Scientist: How does a nanobody grip a site that mixes oily helix faces, an exposed strand edge and charged side chains? That is the problem posed by this Lon protease sequence from Bacteroidota, possibly a single domain. Numbering runs sequentially along each chain, with no antibody scheme.

Target: MKANLAMTGEITLRGKVLPVGGIKEKILAAKRAGIKELILCAANRKDIDEINPEYLQGLAFHYVEDIREVIDLALLNEKVSNPIF

Starting nanobody: QVQLQESGGGLVQAGSSLRLACAATGSPISNYITGWYRQAPGKQRGMVAIIFINGNTNYADSVKGRFTISRDNAKNTVYLQMNSLKPEDTATYYCHALLLEPGPGFYLPHLYWGQGTQVTVSS

The predicted pose of the binder on its target:
Amino acid sequence: MKANLAMTGEITLRGKVLPVGGIKEKILAAKRAGIKELILCAANRKDIDEINPEYLQGLAFHYVEDIREVIDLALLNEKVSNPIF
Amino acid sequence: QVQLQESGGGLVQAGSSLRLACAATGSPISNYITGWYRQAPGKQRGMVAIIFINGNTNYADSVKGRFTISRDNAKNTVYLQMNSLKPEDTATYYCHALLLEPGPGFYLPHLYWGQGTQVTVSS
């Protein structure tokens, strides 16, 4: 399995990342897919804070407001995931 | 997956213009959020300009009004027109493409980079 980083959120025409619903379901889907890091809209932090920590085990969360932050995280993730770095 | 090749860099005097091109192969560039980042020696890569799938653009404050990003889907190429160049614009310029692959309830970001083209602006 090669996928390590996933994201949720709605991307606007100006590159903003907006919050979405169904956060618990999305977490479970990400865990089932073997994702270790999940990018969410900053406004969805409150949804994560309300979830039983047992469901969050094995995941790291990144909170963003803009697609530029997604690009930065994806660049960092590629360097960590590629053993030649 | 897409492969990216930058061109158009060089050594120019302050106040000059350059046009960078990012030619894409292997996939239509129109499917990607694309843009330019730059990296000066000893610095992290920093955003310069982004063009979204719908054609909307975003720029770093330091280049607004001087740089213009554009996309030619027929040539599968993204351009960066750089006017009124300053010594602080000296950097290696990298083209990037971001694909958000749909998954079950989330997206998988795939980020592709070119090898870079050097821009040096002398005073």
């Amino acid at each position: 399995m090669k996928a390590n980083l996933a994201m949720t959120g709605e991307i606007t025409l100006r590159g903003k990342v907006l919050p979405v619903g169904g956060i618990k379901e999305k977490i479970l889907a990400a865990k089932r897919a073997g994702i270790k890091e999940l990018i969410l809209c900053a406004a969805n932090r409150k949804d994560i804070d309300e979830i039983n920590p047992e469901y969050l085990q094995g995941l790291a969360f990144h909170y963003v407001e803009d697609i530029r932050e997604v690009i930065d995280l994806a660049l960092l993730n590629e360097k960590v995931s590629n053993p030649i770095f | 997956q897409v492969q990216l090749q930058e061109s158009g860099g060089g050594l120019v005097q302050a106040g000059s213009s350059l046009r960078l091109a990012c030619a894409a192969t292997g996939s239509p560039i129109s499917n990607y959020i694309t843009g330019w980042y730059r990296q000066a020696p000893g610095k992290q890569r920093g955003m310069v300009a982004i063009i979204f799938i719908n054609g909307n653009t975003n720029y770093a404050d330091s280049v607004k009004g001087r740089f213009t990003i554009s996309r030619d889907n027929a040539k599968n190429t993204v351009y960066l027109q750089m006017n009124s160049l300053k010594p602080e614009d000296t950097a290696t310029y990298y083209c990037h493409a971001l694909l958000l692959e749909p998954g079950p309830g989330f997206y998988l970001p795939h980020l592709y980079w070119g090898q870079g083209t050097q821009v040096t602006v002398s005073s």

Colleague: Nothing here is measured: the structures are computed, and every effect on binding reflects a prediction model's judgment of the interface. Initially, the binder's CDR3 follows the target strand around M7 and reaches neighboring helices. CDR2 meets the target's L13–G15 stretch, while the framework covers the helix running from I67 to L75.

Scientist: What does the binder variant P28S/Y107P do?

Colleague: It is predicted to impair binding severely, leaving no reliable placement. P28 has no lasting target contact, but Y107 hydrogen-bonds to the target's M7, backbone to backbone. Proline lacks an amide hydrogen and may disrupt that pairing. The starting design remains the reference.

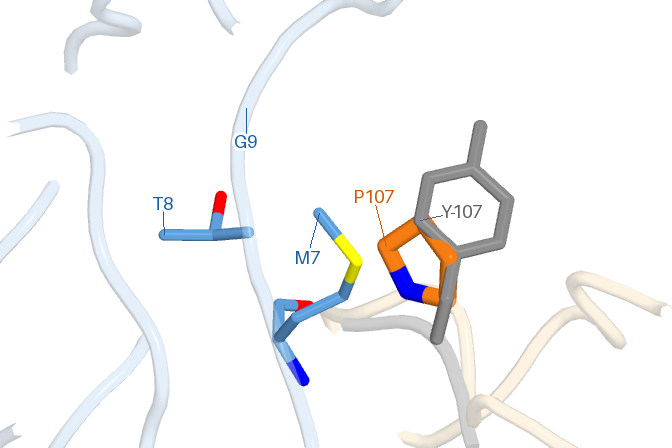
Y107P near target M7, T8 and G9, with the old side chain gray, the new orange and target residues blue. Dashes in these pictures mark polar contacts in a single prediction; a bond that most other predictions lack is treated as absent in the text.

Scientist: And L98P/L111I?

Colleague: Binding is much less likely, by the model, which cannot settle on an arrangement. These CDR3 leucines cover a target helix, L98 at I67 and L111 at I71, A74 and L75. Proline could distort the loop's base, though either swap may contribute.

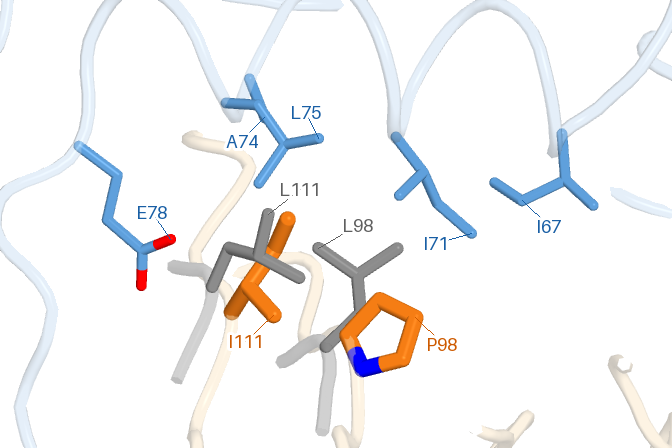
L98P and L111I beside target I67, I71, A74 and L75.

Scientist: What about I50K/P104E/L111M?

Colleague: That is computed to be unfavorable. M111 keeps leucine's partners, and E104 gains a salt bridge to the target's R32. However, K50 gives up isoleucine's contact with the target's R68, and the binder's M47 loses it too. Lysine near arginine may be repulsive.

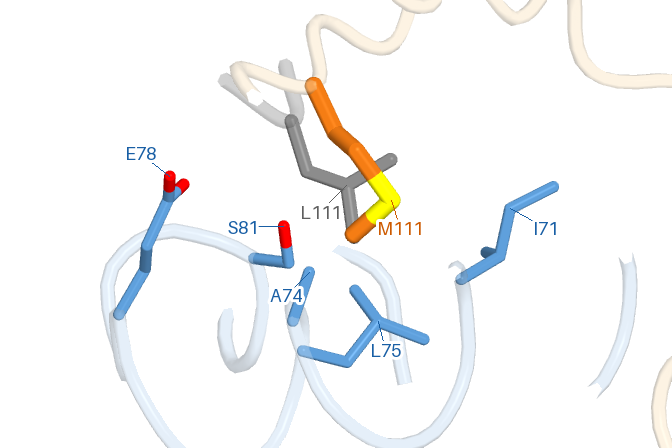
L111M beside target I71, A74 and L75.

Scientist: How does Y107F/L108I fare?

Colleague: It is predicted to improve binding and becomes the reference. F107 sheds a hydroxyl and keeps the backbone bond to the target's M7. I108 still touches the target's A3 but leaves A6. These contacts don't explain the gain, and neither swap can be credited alone.

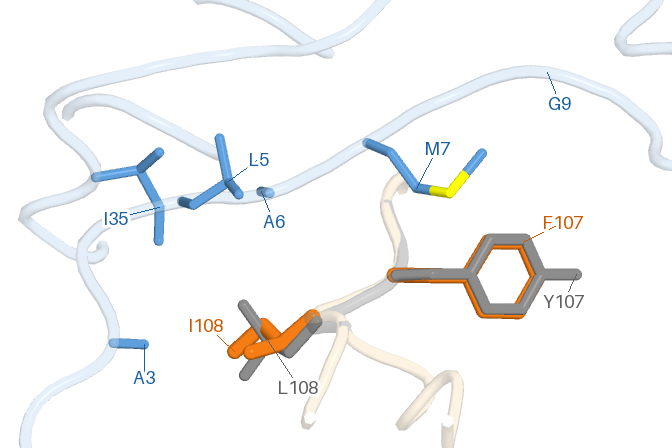
Y107F and L108I near target A3, A6 and M7.

Scientist: Then L98S/P104N?

Colleague: The pair is predicted to be very harmful, with no dependable complex. The reference's L98 lies against the target's I67 and I71, whereas P104 only grazes A29. Small, polar serine probably covers those isoleucines poorly, although losing proline could also loosen the loop.

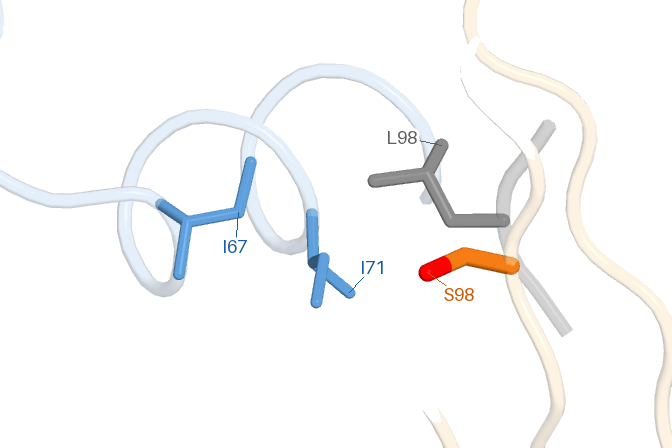
L98S facing target I67 and I71.

Scientist: What happens with F106L/L111F?

Colleague: It is predicted to be harmless but no better, so the reference stays. F106 occupies a pocket formed by the target's A6, A29, A30, A33 and I35; leucine misses A33 and I35. F111 leaves the target's L75 but reaches L5 and V70. Both remain hydrophobic, and gains may offset losses.

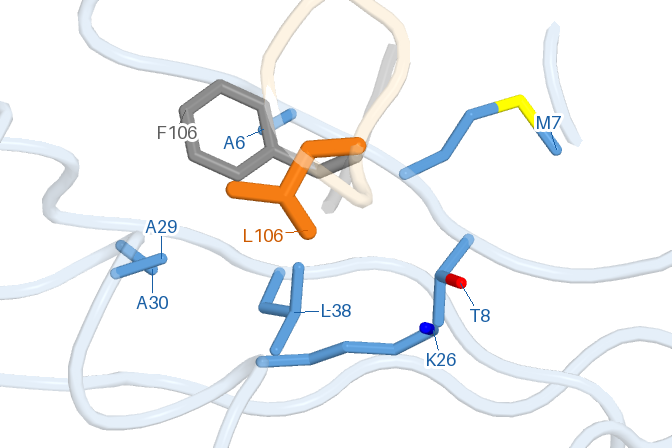
F106L among target A6, A29 and A30.

Scientist: And E101R/F107S/I108L?

Colleague: This is computed to be strongly unfavorable. Position 101 has no persistent partner with either charge, S107 retains the backbone bond to the target's M7, and L108 trades the target's A3 for A6. Such modest contact changes leave the drop unexplained.

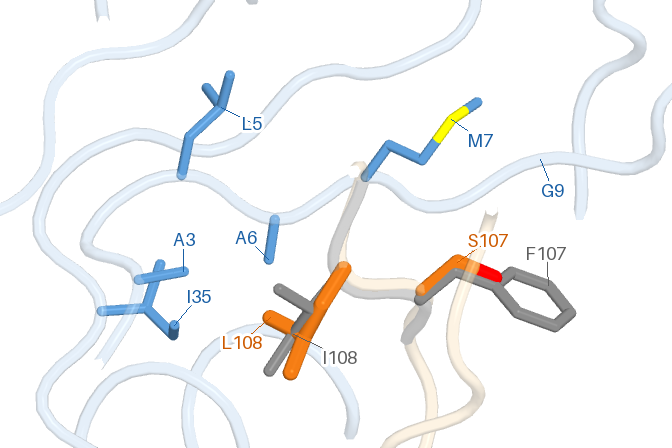
F107S and I108L near target A3, A6 and M7.

Scientist: What about I33Y/N56Y?

Colleague: Predicted binding is essentially unchanged, and the reference stands. In CDR1, Y33 preserves contact with the target's I67. In CDR2, Y56 rests against the target's R14 and surrenders asparagine's hydrogen bond to the L13 backbone. The binder's N54 takes over that bond, perhaps compensating.

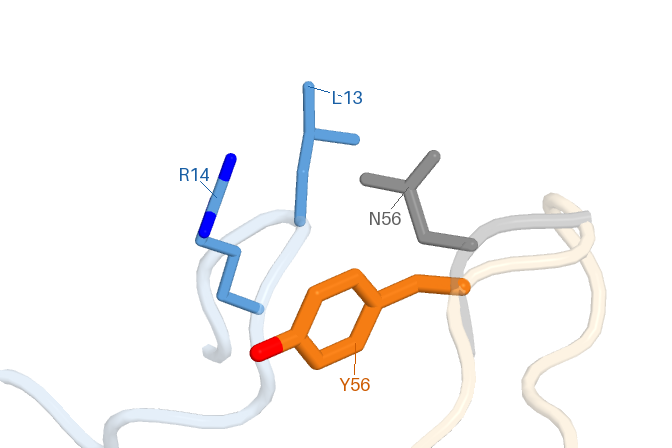
N56Y beside target L13 and R14.

Scientist: How about I33V/F106N?

Colleague: The variant is far less likely to bind, by the model. The shorter V33 loses the target's I67, while N106 forfeits the pocket contacts and merely brushes M7, T8 and K26. A polar amide seems a poor substitute for a ring among alanines.

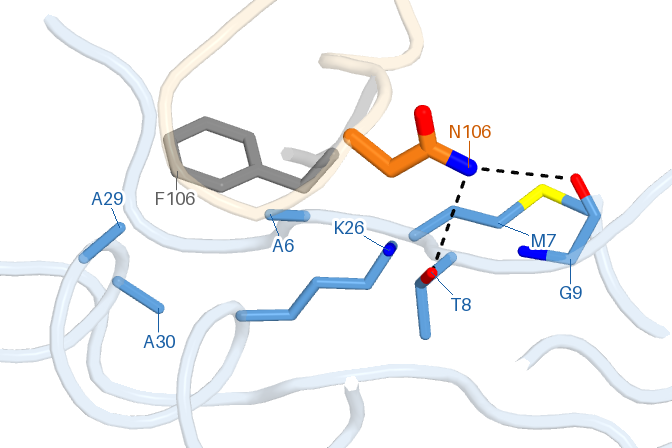
F106N near target M7, T8 and K26.

Scientist: And P104A/F107Y?

Colleague: Together they are predicted to impair binding sharply. A104 skims the target's A29 as proline does, and Y107 keeps its backbone bond while adding contact with M7. The binder's F106 loses the target's A33, hinting at a shifted loop, but that hardly explains so large a decline.

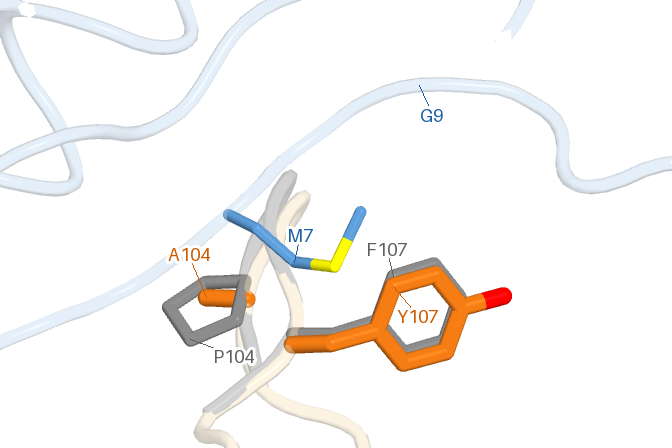
P104A and F107Y, with target M7 and G9.

Scientist: What does F106S/P109I give?

Colleague: It is computed to be highly unfavorable. Unlike proline, I109 has an amide hydrogen, and it forms a backbone bond with the target's L5 while also reaching M7. But S106 makes only glancing contacts where phenylalanine fills the pocket, a loss that probably outweighs the new bond.

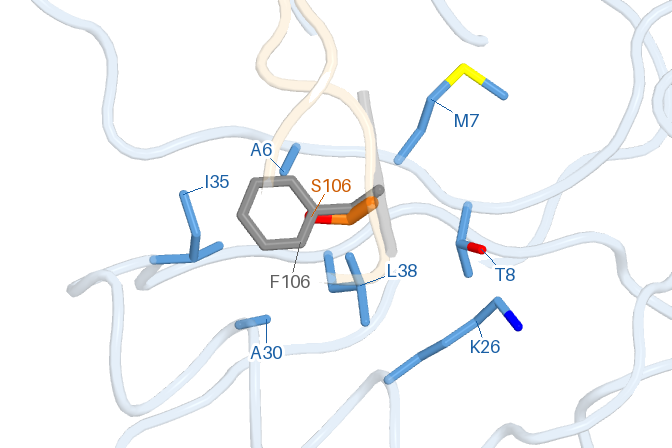
F106S near target A6, A30 and I35.

Scientist: Then G105R/F107Y/P109A?

Colleague: This combination is predicted to be very harmful and yields no trustworthy docking. In the reference, G105 lightly touches the target's T8 and K26, F107 pairs with M7, and P109 covers L5 and A6. Arginine might repel K26 and alanine offers less surface, but the cause is unresolved.

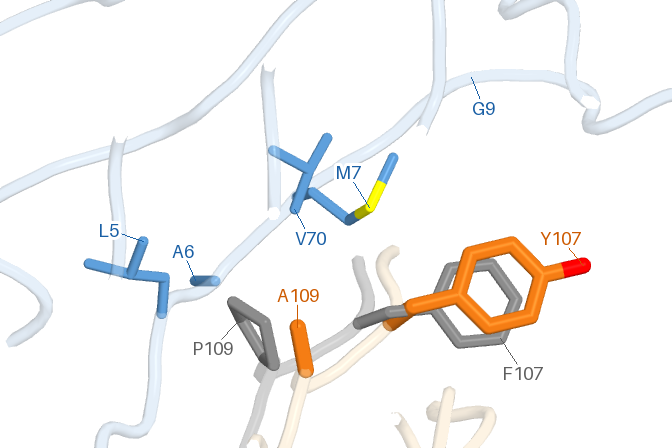
F107Y and P109A along target L5, A6 and M7.

Scientist: What about F52R/L100G/I108G?

Colleague: Binding becomes much less likely, by the model, and the placement is uncertain. F52 normally contacts the target's R14, G15 and I67, L100 meets M7, and I108 meets A3. The glycines remove nonpolar surface, and arginine would put like charge near R14; all could contribute.

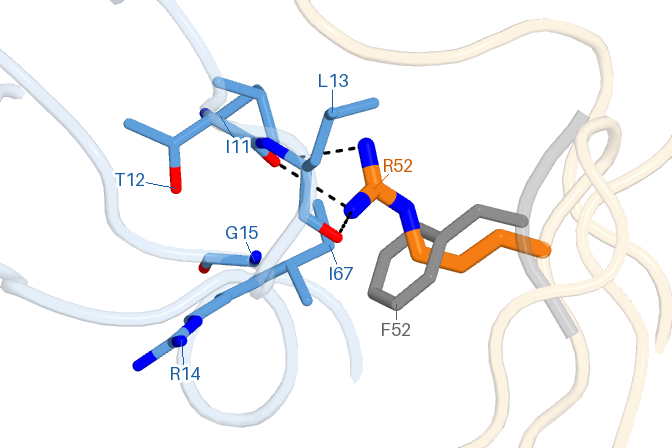
F52R near target R14, G15 and I67.

Scientist: And E101L/F107P/I108L?

Colleague: A steep loss of binding is predicted, without a credible bound structure. E101 has no regular partner, and I108 touches the target's A3. As before, proline at 107 may break the backbone pairing with the target's M7, though it again comes with other swaps.

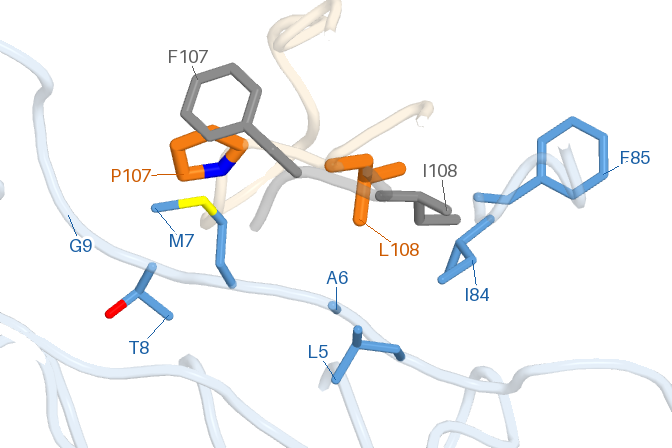
F107P and I108L near target A6, M7 and T8.

Scientist: How does F52A/F106Y do?

Colleague: It is predicted to impair binding greatly. The binder's A52 abandons the target's R14, G15 and I67, scarcely reaching L13. Y106 retains the target's A6, A29 and A30 but misses A33 and I35. Leucine does likewise in a tolerated variant, so the missing ring at 52 or the added hydroxyl at 106 may matter more.

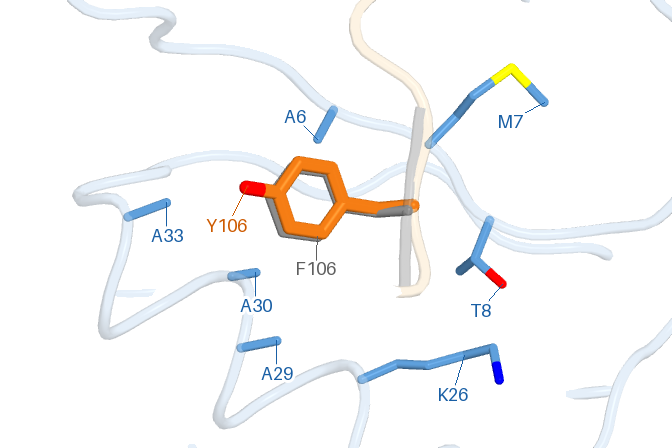
F106Y among target A6, A29, A30 and A33.

Scientist: What about F52Y/P109V?

Colleague: This is computed to be favorable, making it the new reference. Y52 preserves the ring's contacts with the target's R14, G15 and I67. V109 keeps the target's L5 and A6, adds M7 and V70, and bonds to the L5 backbone. Valine suits strands, so extended pairing plausibly helps, though tyrosine may contribute.

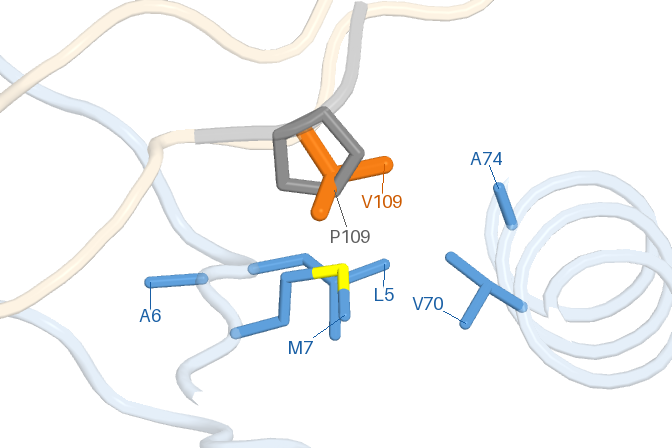
P109V beside target L5, A6, M7 and V70.

Scientist: And N54G/N56S/N58D?

Colleague: The trio is predicted to be helpful and is carried forward as the reference. G54 relinquishes contact with the target's L13, but S56 maintains the hydrogen bond to that backbone and also meets R14. Where N58 only grazes the target's R14 and R68, D58 forms a salt bridge with R14. Charge pairing is a plausible contributor.

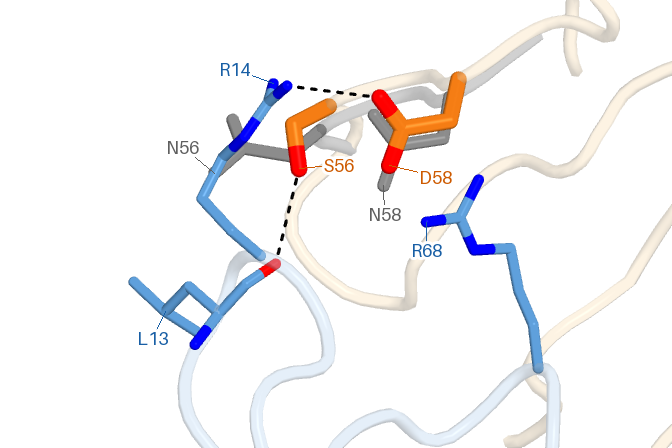
N56S and N58D near target L13, R14 and R68.

Scientist: What happens with G103R/G105L/F107S?

Colleague: The computed effect is neutral, so the reference holds. Position 103 stays without a stable partner. S107 keeps the backbone bond but loses the side-chain contacts that this reference's F107 makes with the target's M7 and I11. Meanwhile, L105 settles against the target's E25, K26 and A29, possibly making up the difference.

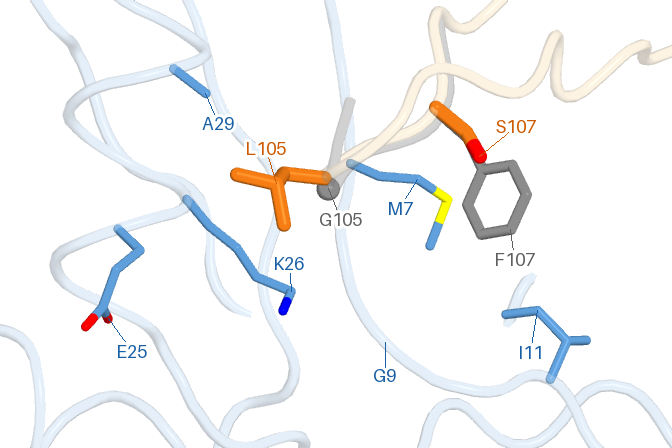
G105L and F107S with target M7, I11, E25, K26 and A29.

Scientist: And S56I/L100G/F107Y?

Colleague: They are predicted to be very harmful. I56 touches the target's L13 and R14 but cannot supply serine's hydrogen bond. G100 loses the target's M7, and Y107 keeps only its backbone bond there. The binder's D58 also switches from the target's R14 to R68. Uncovering M7 may be costly, but no swap is isolated.

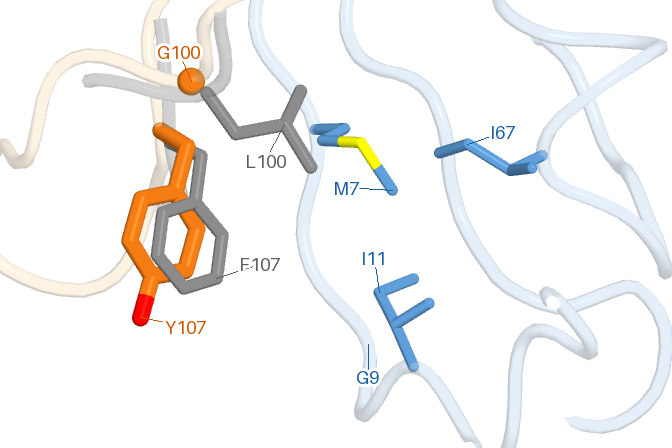
L100G and F107Y near target M7 and I11.

Scientist: Which design comes out best overall?

Colleague: The one carrying F52Y/N54G/N56S/N58D/Y107F/L108I/P109V. It is far more likely to bind than the start, by the model, and its predicted interface is confident.

Final nanobody: QVQLQESGGGLVQAGSSLRLACAATGSPISNYITGWYRQAPGKQRGMVAIIYIGGSTDYADSVKGRFTISRDNAKNTVYLQMNSLKPEDTATYYCHALLLEPGPGFFIVHLYWGQGTQVTVSS

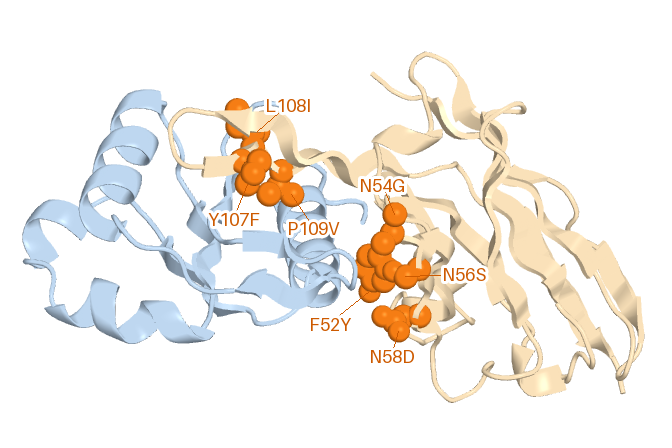
The final complex, with the target pale blue, the binder pale orange and side chains differing from the start as orange spheres.

Scientist: So what does this target want from a binder?

Colleague: The predictions favor a CDR3 that pairs with the target's strand, through binder positions 107 and 109 against M7 and L5, with nonpolar side chains around it. That means phenylalanine at 107, isoleucine at 108, valine at 109 and leucine at 100. Position 106 suits a large hydrophobe for the alanine-rich pocket. Leucines at 98 and 111 cover the target's I67–L75 helix, supported by the binder's Y37, R45 and W113.

In CDR2, they favor an aromatic ring at 52, a small hydrogen-bonding residue at 56 for the target's L13 backbone, and an acid at 58 for R14. They disfavor variants with proline at 98 or 107, small polar residues at 98 or 106, glycine at 100, lysine at 50, or no ring at 52. Because the swaps come in groups, each single-position preference remains an inference.